# Mutations in a minibinder against an FMN-dependent NADH:quinone oxidoreductase

The target is the FMN-dependent NADH:quinone oxidoreductase of Acidobacterium capsulatum.

Target sequence: MLTLLRLDSSPLETSVSRALTDEFVAAWKAAHPDGVVIVRDLTLAPPPPVDAVWIGACFTPPPQRTAEQNDRLALSDAFLEELERADEYAIGVAMHNFSIPAVLKLWIDQVVRVGRTFAYSDGRPQGLLQGKKATILAATGGVYSAGTPAEGMNFLDPYLKTVLGFLGVRDIQVVTAGGTSQLRNPDVDREAFLEPVLQRVRETAA

Starting binder sequence: GFLEELATAEELLASVAGNPEAEAAIYKIMMGMYEDWQAYMKIFEEKGENMSEEEMEEEQEELDEKVEAKVEEIKEVAKEAKESQ

Backbone model:
């Protein structure tokens, strides 16, 4: 039995990244009828920024933590449990200012934890999320034309690959719906626009 | 504690910026400090509720000694790097 963690970070009802992620999860469930899906929608309860109490708690042995320290780590611990239970991650992300949404960065800060998602061994850091697979479902509204060199301004999926790779996740696939600002034009049929990328999503999930 | 010693190690690493041999040596020692801390945390994870207050204090003192010794090693590396300029 496989477990999928679905991670959403888009605030919009008409979110393309949510549509891609919906399709991925549906196809994944069809391929894994006995599979379990854990849903973490970061827009419903955005994580707080880390602070000094949080940092001190990470470096304090669990039996010695104060009640305040335990409270400050509670959400992070829940995120870690989701990451550790899941075999695969489906990460829905829309580009905000060339990179990931702020709420997803807050989540990243909560889950990059020494001794829990990475550790030092033989004089170097090593990721602890071994054997995990990730699919990044990305949407870019873009001022970019198809095939333009503006792709070099993209800090969305390269950044996520860096963080996930640091945590030990090496099997990472990216499916991107680019040029989604075209959907603001009422003459553009949303279903027709998205169908090619939704087909790629279904193939990736199988 | 560990965070204070780590902060000292980071300042010493910054003090040798531009000297790759010293930077690499200090980095290696700092990774050892993290390994000492991880071993310390693992003792609590394995024993948990079964540790006496005395045992907890002994483990903390042992960690402090190891980490402080490594900061002294880092100070020597930094001192040697500056003298060989």
């Amino acid at each position: 039995m496989l477990t999928l963690l679905r991670l959403d970070s888009s605030p919009l009802e008409t979110s393309v990244s949510r549509a891609l992620t919906d399709e991925f999860v549906a196809a994944w469930k069809a391929a894994h009828p006995d599979g379990v899906v854990i849903v973490r929608d970061l827009t419903l309860a955005p994580p707080p920024p880390v602070d000094a109490v949080w940092i001190g708690a990470c470096f304090t042995p669990p039996p010695q933590r104060t009640a305040e320290q335990n409270d400050r780590l509670a959400l992070s611990d829940a995120f870690l449990e989701e990451l550790e239970r899941a075999d695969e991650y489906a990460i829905g992300v829309a580009m905000h200012n060339f990179s990931i949404p702020a709420v997803l960065k807050l989540w990243i800060d909560q889950v990059v934890r020494v001794g829990r998602t990475f550790a030092y061994s033989d004089g170097r850091p090593q990721g602890l999320l071994q054997g995990k697979k990730a699919t990044i479902l990305a949407a870019t509204g873009g001022v970019y034309s198809a095939g333009t060199p503006a792709e070099g301004m993209n800090f969305l999926d390269p950044y996520l690959k860096t963080v996930l790779g640091f945590l030990g996740v090496r099997d990472i696939q990216v499916v991107t719906a680019g040029g989604t600002s075209q959907l603001r034009n009422p003459d553009v049929d949303r279903e027709a626009f998205l169908e090619p990328v939704l087909q790629r999503v279904r193939e990736t999930a199988a | 504690g560990f965070l204070e010693e780590l902060a000292t190690a980071e300042e010493l690493l910054a003090s040798v910026a531009g000297n790759p041999e010293a930077e690499a040596a200090i980095y290696k020692i700092m990774m050892g400090m993290y390994e000492d801390w991880q071993a310390y945390m693992k003792i609590f994870e394995e024993k948990g509720e079964n540790m006496s207050e005395e045992e907890m204090e002994e483990e903390q003192e042992e960690l402090d000694e190891k980490v402080e010794a490594k900061v002294e090693e880092i100070k020597e590396v930094a001192k040697e790097a500056k003298e060989s300029q």

All structures and binding outcomes described here are computed, and none comes from an experiment.

## M31->G

With M31->G, the binder is predicted to grip the target better. M31, in the binder's second helix, rests against target Y120 and G123, whereas glycine only grazes them. Less contact does not by itself explain a gain, but removing bulk may let the helix settle more comfortably against the target. This mutant becomes the working design.

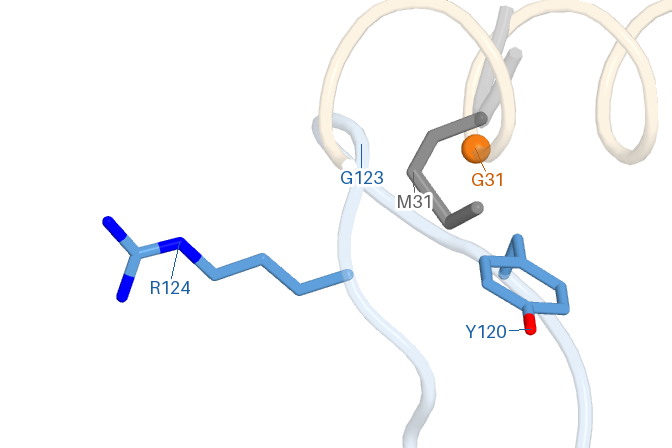
Binder mutation M31->G beside target Y120, G123 and R124, with the old side chain in gray, the new residue in orange and target residues in blue. In every panel, a dashed line is a polar contact in that particular model; the text counts only contacts that most of the models share.

## F44->Y

For F44->Y, the computed verdict on binding is unfavorable. Either ring, in the second helix, lies against target P61, P63 and Q64, and tyrosine adds a hydrogen bond to Q64. Elsewhere, binder E35 gains contact with target D122, while binder L3 and M56 lose target I55 and Q64, respectively. These losses may outweigh the new bond in this setting. F44 is retained.

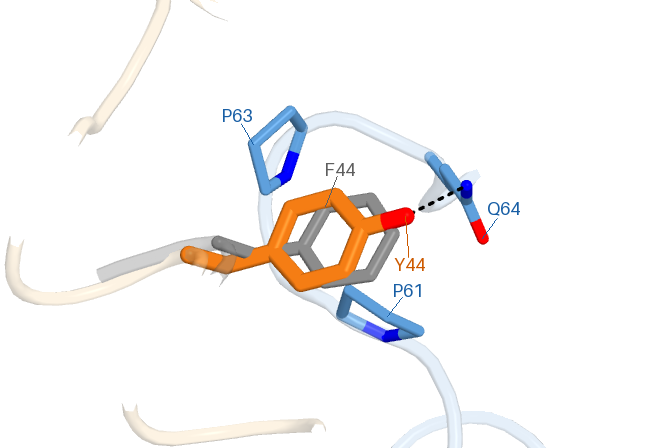
Binder mutation F44->Y with target P61, P63 and Q64.

## K28->R/Q60->D

With K28->R/Q60->D, the modelled association with the target seems to improve slightly. In the binder's second helix, K28 skims target D122 and G123, while its replacement lies near the likewise positive target R124. In the third helix, D60 just reaches target Q64, where Q60 has no lasting contact. These contacts offer no clear reason for the gain, and both mutations are carried forward.

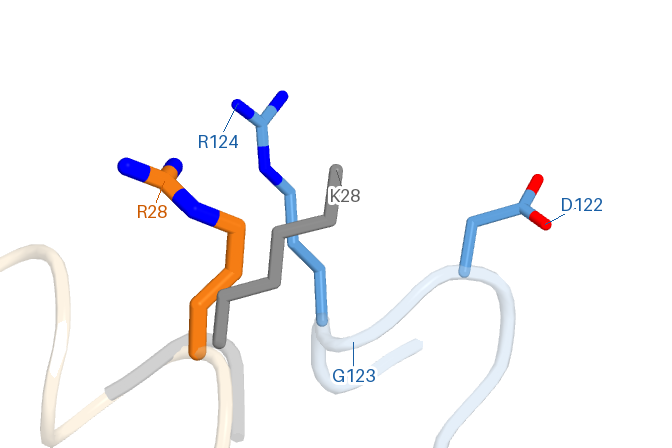
Binder mutation K28->R with target D122, G123 and R124.

## A24->D/Y27->M

With A24->D/Y27->M, both in the second helix, the binder's predicted hold tightens slightly. A24 makes no persistent target contact, but D24 forms a salt bridge with target R124, against which binder R28 now also rests. Binder residue 27 only brushes target G123, before and after. Charge pairing is a plausible source of the gain, although neither mutation is tested alone. Both enter the working design.

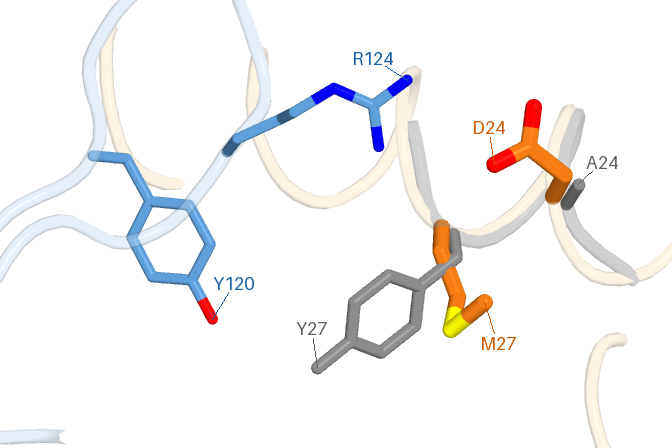
Binder mutations A24->D/Y27->M with target Y120 and R124.

## I29->L/K47->N

There is reason to expect that I29->L/K47->N makes binding neither stronger nor weaker. Neither second-helix position engages the target consistently with its old or new side chain. Binder Y34 loses contact with target F59 at no evident cost. The working design stays as it is.

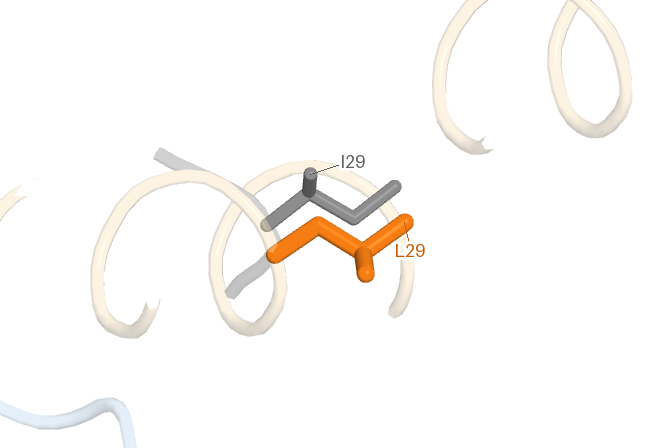
Binder mutation I29->L, with no target residue near enough to be drawn.

## E35->N/W37->L

Predicted affinity for the E35->N/W37->L mutant goes down sharply. In the binder's second helix, E35 lies along target Y120 and S121 and hydrogen-bonds to the backbone of D122 and G123. Binder W37 covers target F59 and V114 and hydrogen-bonds to the F59 backbone.

The mutant cannot be placed reliably on the target, so its contacts are unknown. Asparagine is shorter than glutamate and uncharged, and leucine lacks both the broad ring and the NH donor of tryptophan's side chain, so either change could be responsible. Neither is kept.

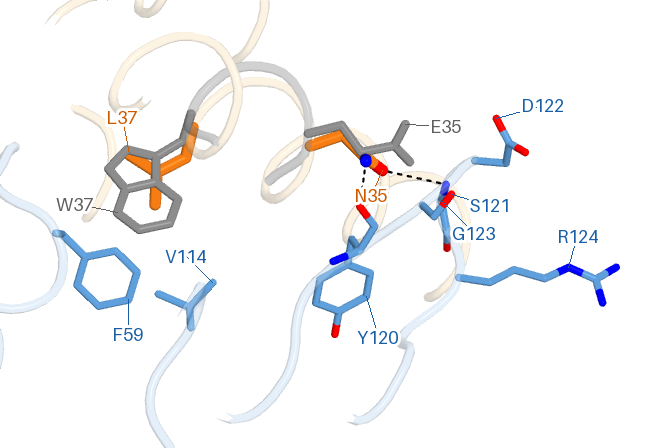
Binder mutations E35->N/W37->L with target F59, V114 and Y120 through R124.

## G31->Y/E35->M

With G31->Y/E35->M, the binder is predicted to grip the target far worse. Where glycine makes only glancing contact, Y31 presses against target Y120, G123, R124 and P125. M35 still meets target Y120 and S121 but gives up glutamate's hydrogen bonds to the loop backbone. Binder D24 and R28 also disengage from target R124. Crowding at position 31, lost bonds at position 35, or both may underlie the decline, and the pair is discarded.

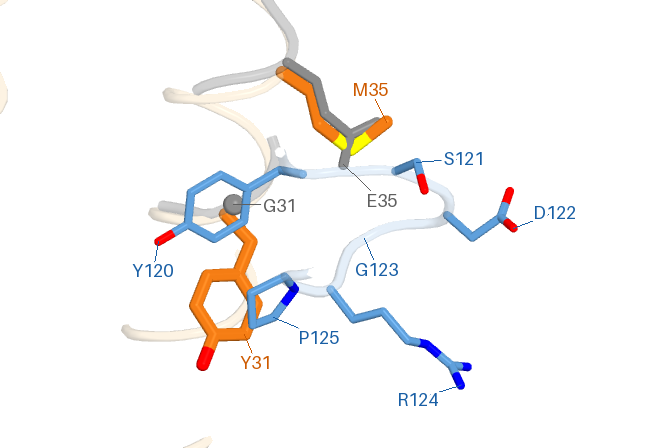
Binder mutations G31->Y/E35->M with target Y120 through P125.

## R28->K/Y40->F

For R28->K/Y40->F, the computed verdict on binding is neutral. Binder R28 leans on target R124 and hydrogen-bonds to the D122 backbone, whereas lysine merely skirts that loop. Further along the second helix, F40 preserves the contact of Y40 with target P61 but lacks the hydroxyl that bonds to Q64. Binder D60 gains a hydrogen bond to target Q64, which may compensate. The working design keeps R28 and Y40.

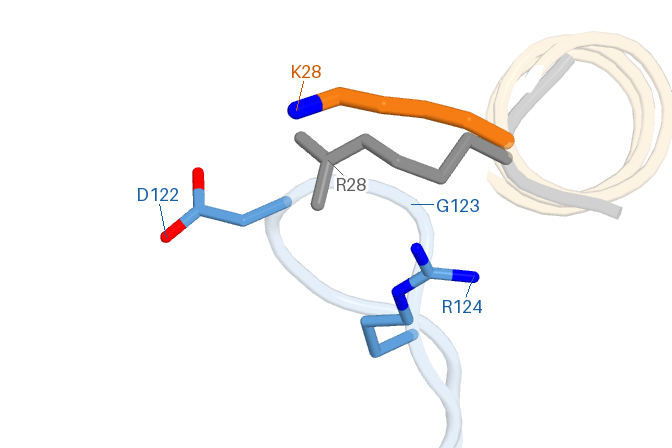
Binder mutation R28->K with target D122, G123 and R124.

## Y34->F

With Y34->F, the modelled association seems to hold. Both rings sit against target F59, V114 and Y120, which suggests that this second-helix position relies on hydrophobic surface more than on the hydroxyl. Binder D24 and R28 lose their salt bridge and packing with target R124, and binder Y40 its bond to target Q64, without a clear penalty. The mutation is not adopted.

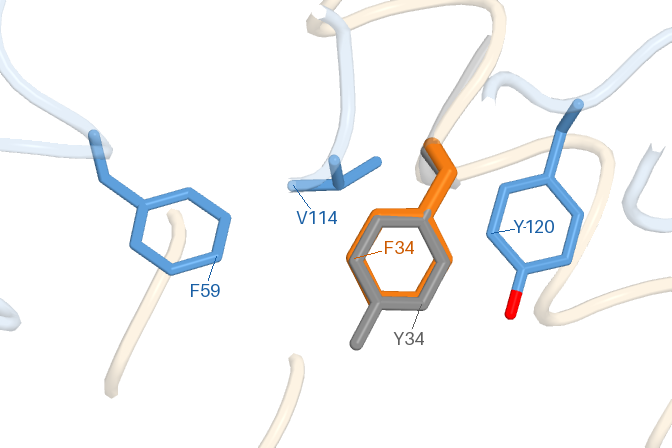
Binder mutation Y34->F with target F59, V114 and Y120.

## R28->D/W37->I

With R28->D/W37->I, the binder's predicted hold loosens greatly. No dependable arrangement of the complex emerges, so only the old contacts can guide interpretation. Aspartate might seem to suit the positive target R124, but it cannot replace arginine as a donor to the target D122 backbone. Isoleucine likewise cannot reproduce tryptophan's bond to target F59, and offers less surface to F59 and V114. The two effects cannot be separated, and both mutations are dropped.

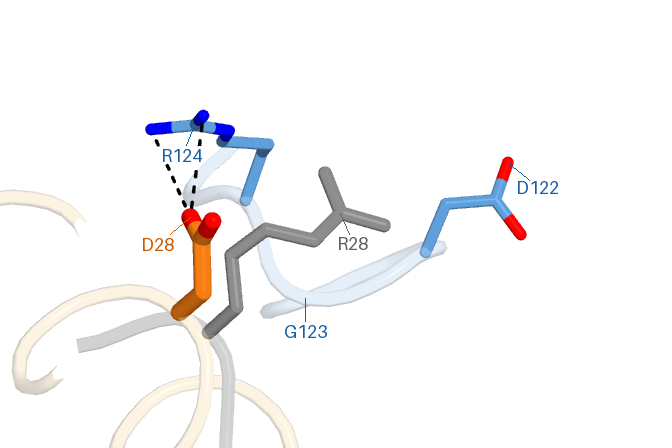
Binder mutation R28->D with target D122, G123 and R124.

## F44->Y/E57->K

F44->Y/E57->K is expected to leave binding neither stronger nor weaker. Y44 again keeps the ring contacts with target P61, P63 and Q64 and adds a hydrogen bond to Q64. Binder Y40 loses its own bond to that residue, and binder R28 no longer rests on target R124. Position 57, in the third helix, has no stable target contact in either form.

One bond may simply replace another. Since both the background and the accompanying mutation differ from the earlier F44->Y mutant, the milder outcome cannot be credited to K57. The working design is unchanged.

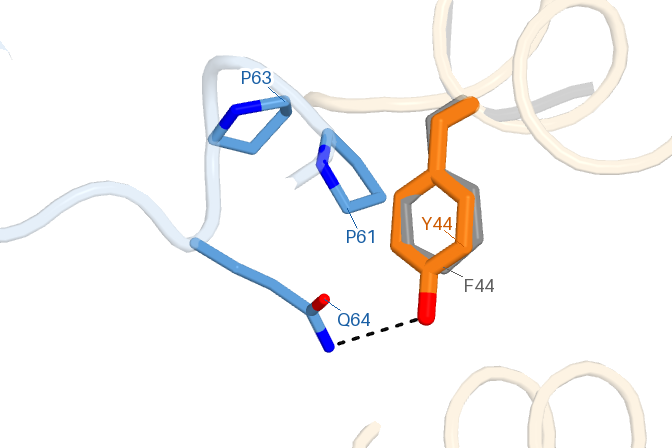
Binder mutation F44->Y beside target P61, P63 and Q64.

## L3->W

Predicted affinity for the L3->W mutant falls steeply. L3, in the binder's first helix, touches target F59, and tryptophan reaches I55 as well. However, binder Y34 parts from target F59 and V114, and binder Y40 loses its bond to target Q64. The large ring may disturb how neighboring side chains fit around target F59. L3 is retained.

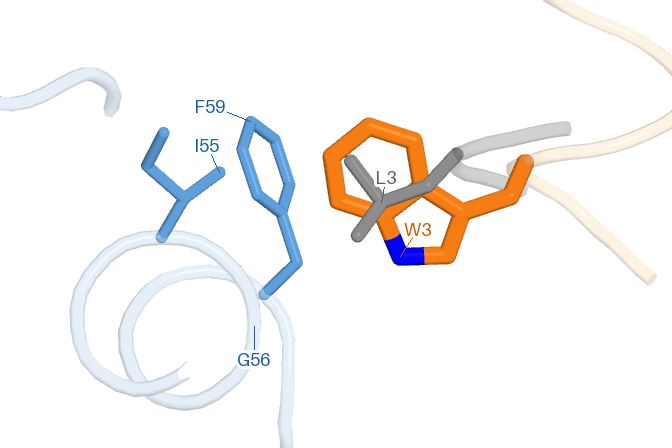
Binder mutation L3->W with target I55, G56 and F59.

## R28->W/W37->L

With R28->W/W37->L, the modelled grip on the target is far worse. W28 spreads over target D122, G123 and R124 without arginine's backbone bond, and the salt bridge from binder D24 disappears. L37 still touches target F59 but loses both V114 and the backbone hydrogen bond. Binder Y40 also loses its bond to target Q64.

New contacts, from binder L6 and M41 to target F59 and from binder E35 to target D122, apparently fail to compensate. Neither mutation is carried forward.

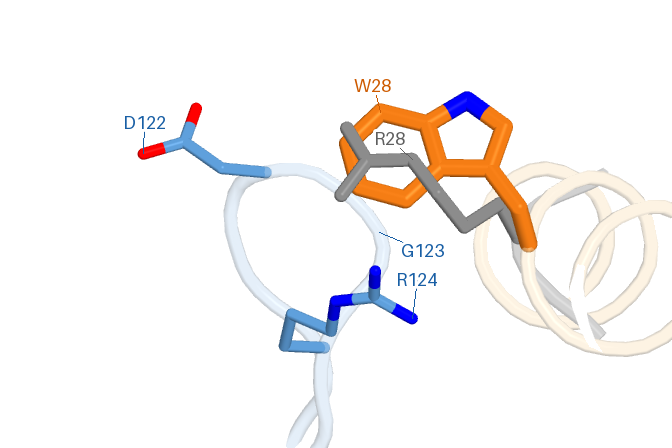
Binder mutation R28->W with target D122, G123 and R124.

## L3->M

For L3->M, the predicted effect on binding is neutral. Methionine keeps leucine's contact with target F59 and adds G56, while the links from binder D24 to target R124 and from binder Y40 to target Q64 lapse. Binder Y34 keeps its contacts, suggesting that a flexible chain fits where tryptophan does not. The working design keeps L3.

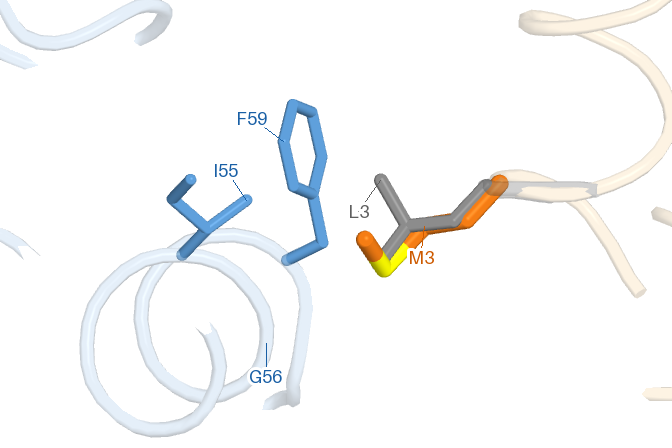
Binder mutation L3->M with target I55, G56 and F59.

## M31->G/K28->R/Q60->D/A24->D/Y27->M

The best design overall combines these mutations. It is predicted to bind far better than the starting binder, although its interface is modelled with only moderate confidence.

Final binder sequence: GFLEELATAEELLASVAGNPEAEDAIMRIMGGMYEDWQAYMKIFEEKGENMSEEEMEEEDEELDEKVEAKVEEIKEVAKEAKESQ

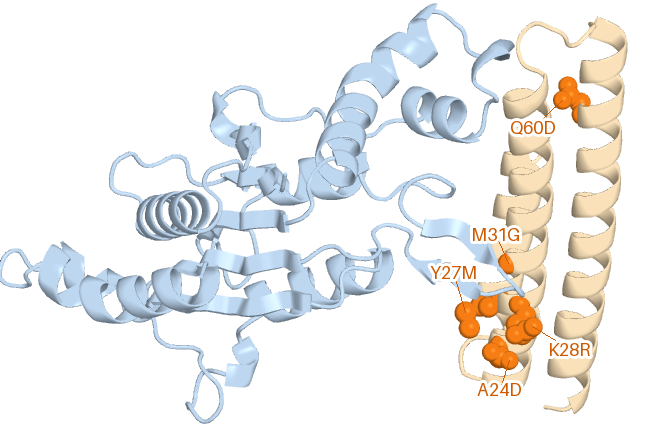
The whole final complex, with the target in pale blue, the binder in pale orange and side chains that differ from the start as orange spheres.

## What the target asks of a binder

The predictions favor an interface carried by the binder's second helix, with help from the first. Binder F2, L3, Y34 and W37 gather around target F59. Position 3 accepts leucine or methionine, and position 34 tyrosine or phenylalanine. Binder Y40, M41 and F44 present largely hydrophobic surface around target P61, and tyrosine at 44 brings no advantage.

Hydrogen bonds to the target backbone come from binder R28, E35, W37 and Q38, the last of which is never varied. Every mutant that replaces E35 or W37 has much weaker predicted binding. Each carries a second mutation, so the case for keeping glutamate and tryptophan is consistent but indirect.

Near the target loop from D122 to R124, the predictions favor glycine at binder position 31 and, more tentatively, D24 and R28. The D24 salt bridge, like the Y40 hydrogen bond, can be lost at little computed cost. The changes to avoid are tryptophan at position 3, probably bulk at position 31, and hydrophobic replacements that sacrifice hydrogen bonds to the target backbone, even when they add contact elsewhere.